An arginine on one of the target's helices sits at the centre of this site, where a loop of the binder wraps around it and offers it backbone hydrogen bonds. The target is an HTH crp-type domain-containing protein from Eubacteriales, possibly just one domain of it, and the binder is a nanobody. Every structure and outcome here is computed rather than measured.

Target: MLNIVSMKNISLTQKIEFTSKRTTREKLLAYLATEAKKSGSSHFCIPFNRQELADYLSVERSAMSAELSKLRDDGVLKFHKNQFDLL

Starting nanobody: QVQLVESGGGLVQAGGSLRLSCAASGNLGFFNIMGWYRQTPGSQRELVATIVSYDGDYAGNTNYVDSVKGRFTISGDNAKNTVYLQMSSLKPEDTAVYYCNLRSVPSDGGPVEKYWGQGTQVTVSS

Predicted complex (target, then binder):
């Protein structure tokens, strides 16, 4: 029980650090890099649709979608629905 | 402006080892993908390995081409902005010019900046 609360508190602290001082692009890439590392693969799925991800990162969905498109067009990532590749 | 300088190439017998270094100078973005590509004459550059640097830390995600998995290891030194490729169990088909590559992502929403090093020759004799 105590470990579950401690893990949730750590996650909330990480989310606060995610959202407090960074641009939409920085928040998005920090999240995706963390998820790629957790999965152990450059190809991975996330547990959010676009609106849920924007809410989680505390960013505007339209700004996040624009950044995703720029990063894809520049060859940094690919995506389809909730599937991502860091290239 | 960023410059990449490769070092550590040379001639080695099959089964041997080499360690390549790529030192980056200049102002890097907050999110960088550094890596190694290799090229033989008449062919396109082939990806070898990449590592993600995030917020100045090279403890990020790594990726390898299948032909080098288990033989090559990419790593980074955060303090020196340097990426290493440890190459072991070298084979003659690993003979190539090895190029360091950086894709540096600026935080301001600008386009990703792409840089290449000058290349370092690796020759594996049988």
């Amino acid at each position: 029980m105590l470990n579950i609360v401690s893990m949730k508190n750590i996650s909330l602290t990480q989310k606060i650090e995610f959202t407090s001082k960074r641009t939409t692009r920085e928040k998005l890439l920090a999240y995706l890099a963390t998820e790629a590392k957790k999965s152990g693969s450059s190809h991975f799925c996330i547990p959010f649709n676009r609106q849920e991800l924007a809410d989680y990162l505390s960013v505007e969905r339209s700004a996040m979608s624009a950044e995703l498109s720029k990063l894809r067009d520049d060859g940094v990532l690919k995506f389809h629905k909730n599937q991502f590749d860091l290239l | 402006q960023v410059q990449l300088v490769e070092s550590g190439g040379g001639l080695v017998q099959a089964g041997g080892s080499l360690r390549l270094s790529c030192a980056a100078s200049g102002n890097l973005g907050f999110f960088n993908i550094m890596g190694w590509y290799r090229q033989t004459p008449g062919s396109q550059r082939e990806l070898v390995a990449t590592i993600v640097s995030y917020d100045g830390d090279y403890a990020g995600n790594t990726n390898y081409v299948d032909s080098v998995k288990g033989r090559f290891t990419i790593s980074g030194d955060n303090a020196k902005n340097t990426v290493y490729l440890q190459m072991s169990s070298l084979k003659p088909e690993d003979t190539a010019v090895y190029y360091c590559n950086l894709r540096s992502v600026p935080s301001d929403g600008g386009p990703v900046e792409k840089y290449w090093g000058q290349g370092t020759q690796v020759t594996v004799s049988s």

Numbering is sequential along each chain, with no antibody scheme. The arginine is target R25, held by P106, G109 and G110 of the binder's CDR3. CDR1 lies against target R25, E26 and L29, while CDR2 reaches R22, A30 and K37. Each variant is built on the best design so far, called the parent. Swaps are always in the binder, and the residues they touch are the target's unless stated otherwise.

The first variant is V105T+S107N. V105 rests on R25, while S107 lies against E26 and bonds through its backbone to T23. The pair likely makes the nanobody a looser binder than the parent. No reliable pose emerges, so the cause is uncertain, though threonine brings a hydroxyl into a nonpolar contact.

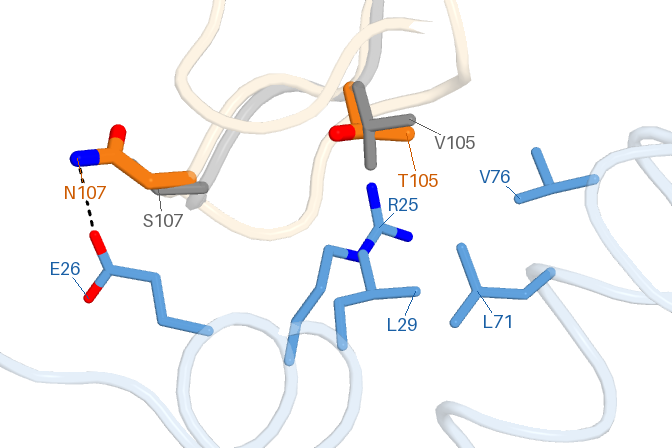
V105T+S107N near target R25, E26 and L29, with old side chains gray, new ones orange and target residues blue. Here and below, any dashes link polar atoms that lie close in one sampled model; the description keeps to bonds found in a majority of the models.

In Y54I+P111A, the tyrosine hydrogen-bonds to R22 and covers A30, and the proline grazes D74. These swaps boost predicted binding and enter the parent. I54 only brushes A33 and A111 still grazes D74, so the gain may come indirectly, from new hydrogen bonds linking binder N61 to the A33 backbone and binder S107 to E26.

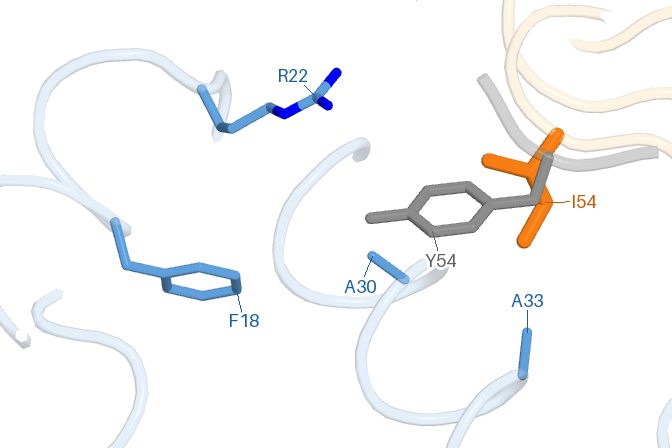
Y54I near target R22, A30 and A33.

Next is G29D+A111P+V112I. G29 has no steady contact, A111 skims D74, and V112 leans on D74 and bonds to it through the backbone. The variant is predicted to associate less readily than the parent. These contacts survive, but binder R103 loses its bond to the G75 backbone, and binder N61 its bond to A33. The larger I112 may nudge the loop.

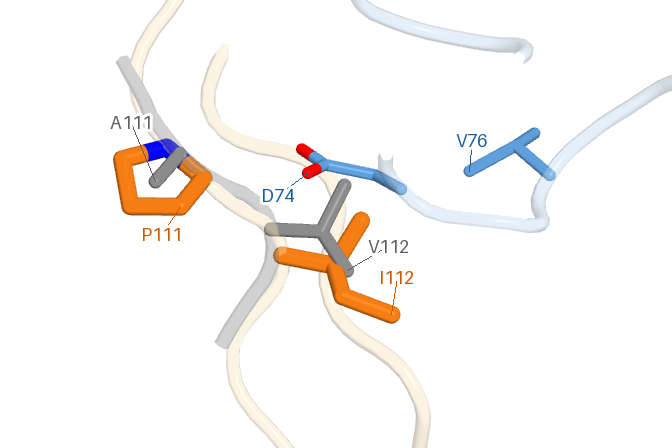
V112I and A111P near target D74 and V76.

F30K+G110I+V112Y replaces a ring lying on E26, a glycine bonded to R25 and the valine on D74. With these swaps, the parent is expected to be by far the better binder. The variant has no dependable pose. Two bulky side chains may be too much for a loop that fits so closely.

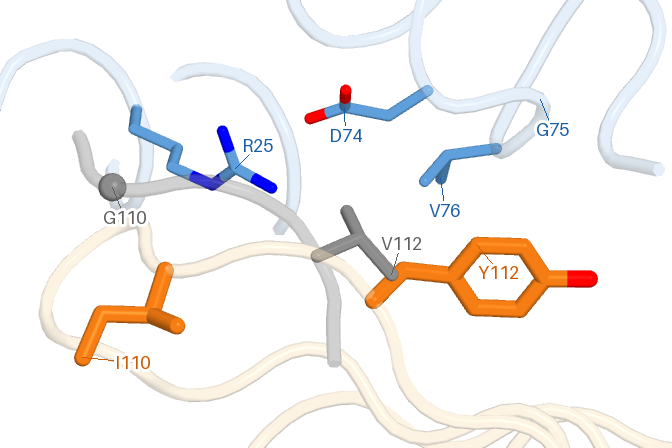
V112Y and G110I near target R25, D74 and V76.

F30L+I54V shrinks the ring on E26 and the isoleucine brushing A33. Modelled binding is greatly reduced, and the complex cannot be placed with confidence. Both swaps preserve hydrophobic character, which suggests that size and shape matter too.

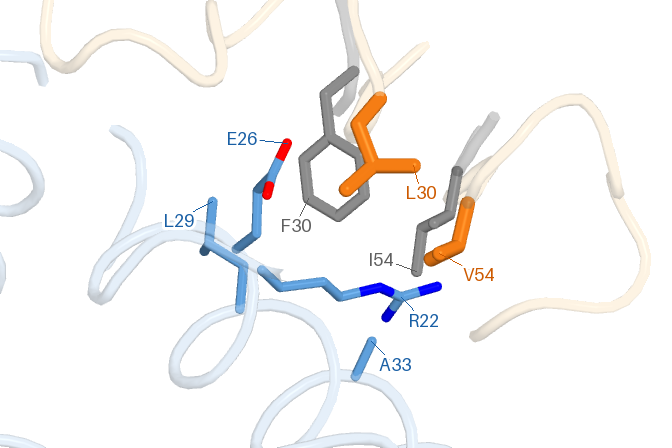
F30L and I54V near target R22, E26, L29 and A33.

F31G+P106L removes the ring resting on L29 and the proline whose backbone bonds to R25. This likely gives a much looser binder. With no trustworthy pose, we can only infer that lost packing, a more flexible CDR3, or both are responsible.

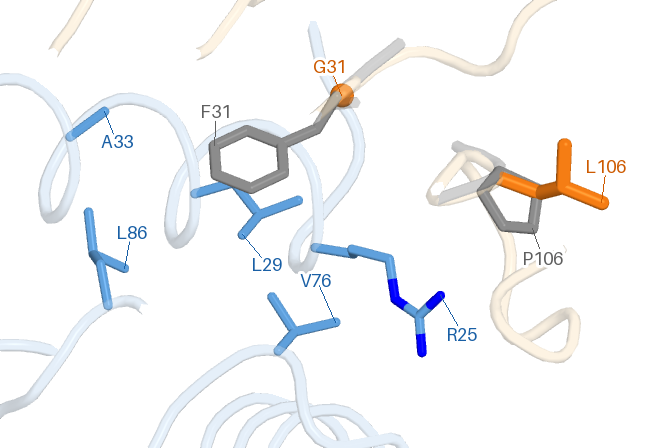
F31G and P106L near target R25 and L29.

F31I+A59V changes that same ring, along with an alanine whose backbone bonds to K37. The swaps sharply reduce predicted binding, and no pose is convincing. Isoleucine may be a poor substitute for a flat aromatic face, although V59 could also be at fault.

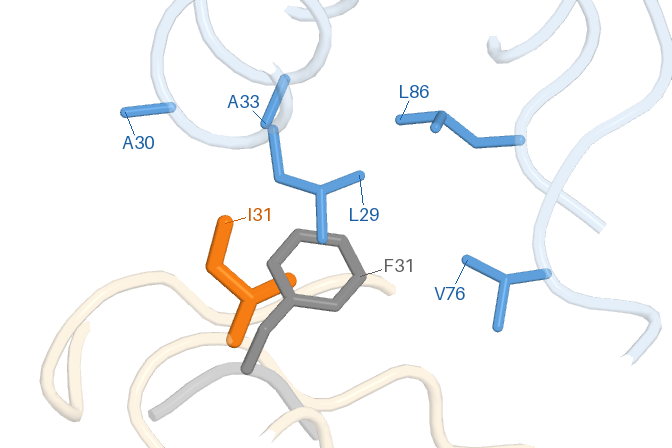
F31I near target L29, A30 and A33.

In A111P+E113K, the alanine skims D74 and the glutamate has no lasting contact. The variant is predicted to associate about as readily as the parent, which stays. Neither position changes its contacts, though binder I33 leaves V76. The charge reversal is probably tolerated because it makes no steady contact with the target.

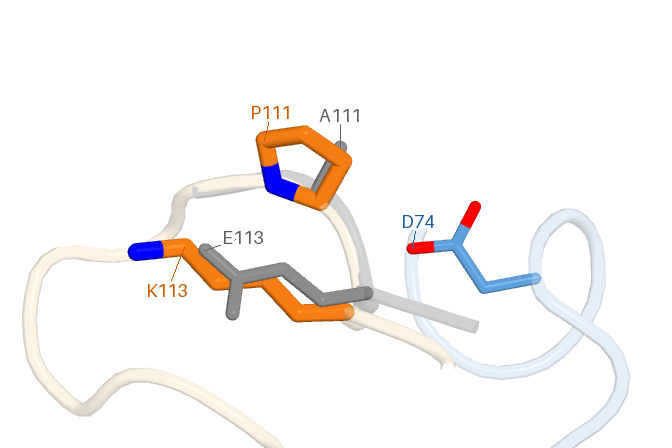
A111P and E113K near target D74.

F31L+S107E+V112Y alters the ring on L29, the serine bonded to T23 and E26, and the valine on D74. The parent is expected to remain much the stronger binder. The variant finds no secure pose. Glutamate would put negative charge beside E26, and the other swaps revisit positions changed in earlier losses.

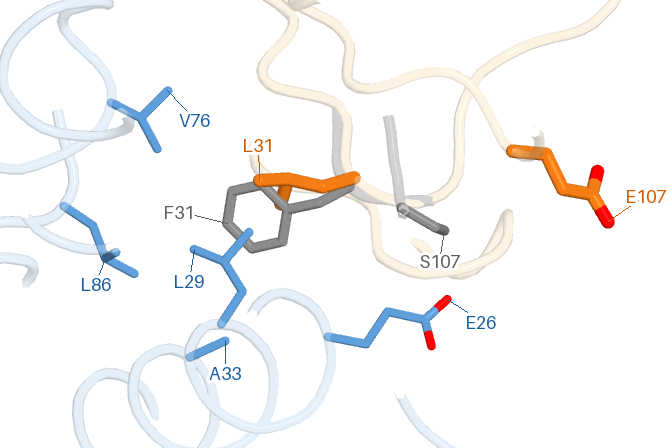
S107E and F31L, overlaid on the parent's pose, near target E26 and L29.

In D55G+K114R, the aspartate forms a salt bridge with R22 and the lysine just reaches D74. Computed binding is reduced. R114 gains a hydrogen bond to the D74 backbone, but G55 holds nothing, and leaving R22 without this partner plausibly costs more.

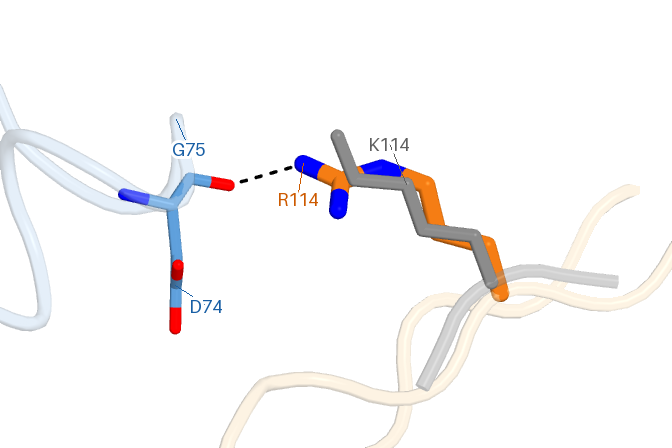
K114R near target D74 and G75.

R103M+V105L+V112P reworks CDR3. R103 bonds to the backbones of G75 and L87, V105 sits on R25 and L29, and V112 holds D74. The result is likely a far looser binder. M103 and L105 settle on V76 instead, and P112, lacking an amide hydrogen, touches D74 without the backbone bond. Nonpolar contact seems a poor exchange for these hydrogen bonds.

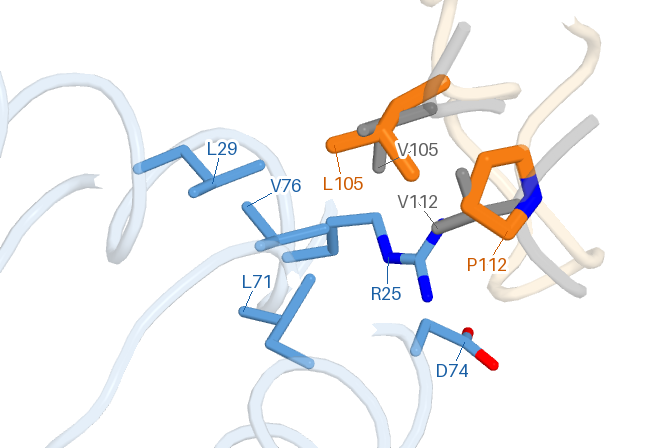
V105L and V112P near target R25, L29, D74 and V76.

V105I+V112L enlarges the same two valines, one on R25 and L29 and the other on D74. This strongly reduces predicted binding. I105 adds contact with V76, but L112 loses the backbone bond to D74 and binder G109 releases R25. The extra bulk may push the loop out of position.

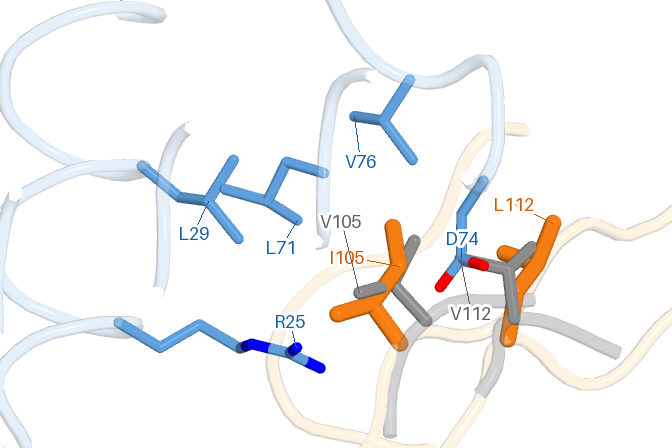
V105I and V112L near target R25, L29, D74 and V76.

F30N+R103S replaces the ring on E26 and the arginine bonded to G75 and L87. The variant is predicted to associate far less readily. N30 hydrogen-bonds to E26, but S103 has no steady partner and binder S107 loses its bond to E26. Serine is probably too short to do the arginine's job.

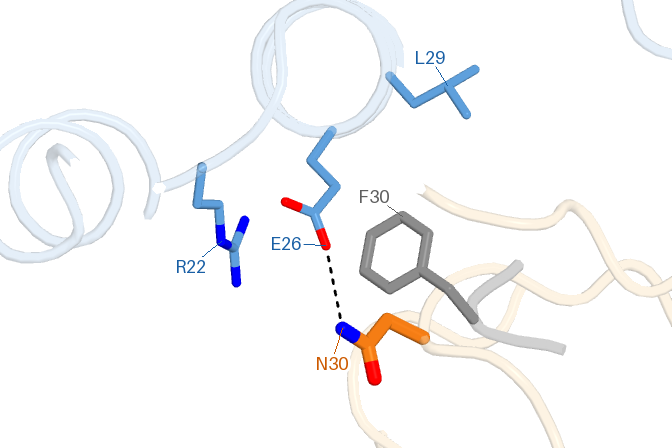
F30N near target R22, E26 and L29.

G29D+I54L+A111P changes a glycine without steady contacts and two residues that only graze A33 and D74. It is expected to outperform the parent, and it takes over. L54 now rests on A30, as does binder F30, while D29 stays free and P111 still skims D74. G29D and A111P fared worse alongside V112I, so leucine's fit on the small A30 is the likeliest source of the gain.

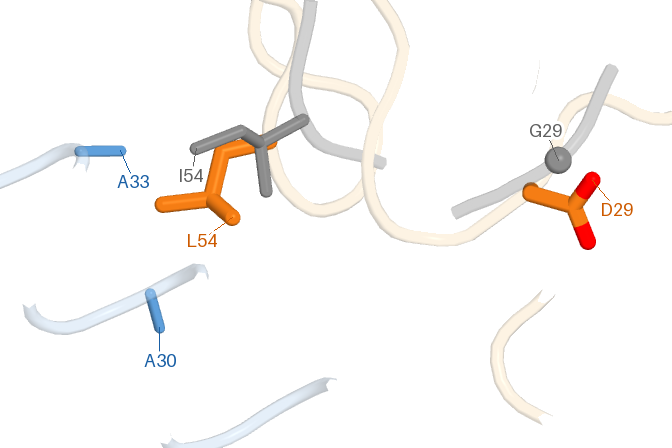
I54L and G29D, with target A30 and A33.

In D29Y+D108G+V112I, neither aspartate has a steady contact, and V112 holds D74. Modelled binding falls steeply. Y29 and G108 find no partners, and I112 touches D74 without the backbone bond. Every variant so far that enlarges position 112 has lost, though always with other swaps present.

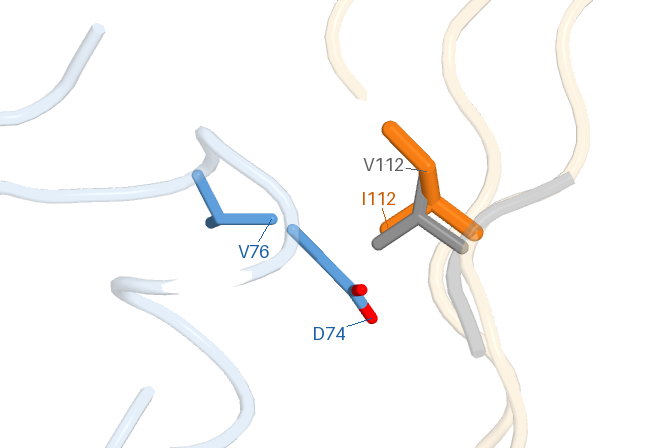
V112I near target D74 and V76.

L54I+D55Q+G109N alters the leucine on A30, the salt bridge to R22 and a glycine bonded to R25. This likely makes a much looser binder. I54 merely brushes A33, Q55 holds nothing steadily, and N109 trades R25 for contact with K70. Giving up three useful contacts together probably explains the drop.

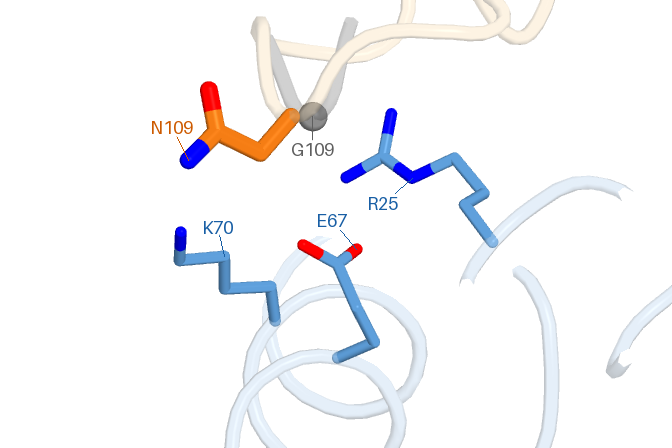
G109N near target R25, E67 and K70.

F31Y+D55W+V112T changes the ring on L29, the aspartate paired with R22 and the valine on D74. These swaps boost predicted binding and are kept. Y31 stays on L29, and W55 spreads across R22, E26 and A30, apparently making up for the salt bridge. T112, similar in size to valine, keeps the backbone bond, adds another hydrogen bond to D74 and touches V76. No variant separates the three contributions.

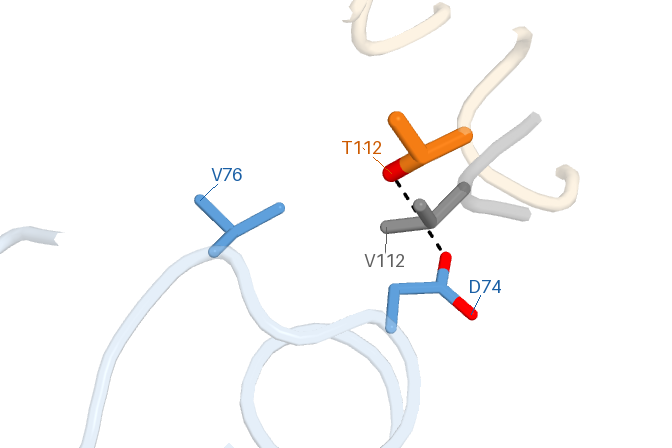
V112T near target D74 and V76.

This is the best design overall, predicted to bind far better than the start, with a confidently modelled interface. Its net changes are G29D+F31Y+Y54L+D55W+V112T.

Final nanobody: QVQLVESGGGLVQAGGSLRLSCAASGNLDFYNIMGWYRQTPGSQRELVATIVSLWGDYAGNTNYVDSVKGRFTISGDNAKNTVYLQMSSLKPEDTAVYYCNLRSVPSDGGPTEKYWGQGTQVTVSS

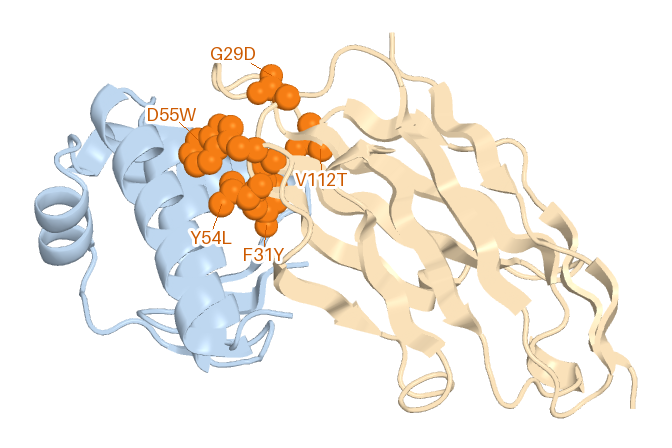
The final complex, with the target pale blue, the binder pale orange and side chains that differ from the start as orange spheres.

The predictions favor a binder that covers the target's helix from R25 to A30 with aromatic and nonpolar side chains. That means rings at binder positions 30 and 31 over R25, E26 and L29, leucine at 54 on A30, and a residue at 55 that engages R22, either aspartate by charge or tryptophan by broad packing.

In CDR3, they favor keeping P106, G109 and G110 bonded to target R25, with a compact valine at 105 and serine at 107 beside E26. Position 103 suits an arginine that reaches the G75 and L87 backbones, and 112 suits a small branched residue that bonds to D74, threonine in the best design.

The changes to avoid, inferred from combined swaps, are removing the CDR1 rings, shortening R103, leaving position 55 without a contact and adding bulk at 105, 109, 110 or 112. Even conservative swaps can come with a large predicted loss when the loop's hydrogen bonds are disturbed.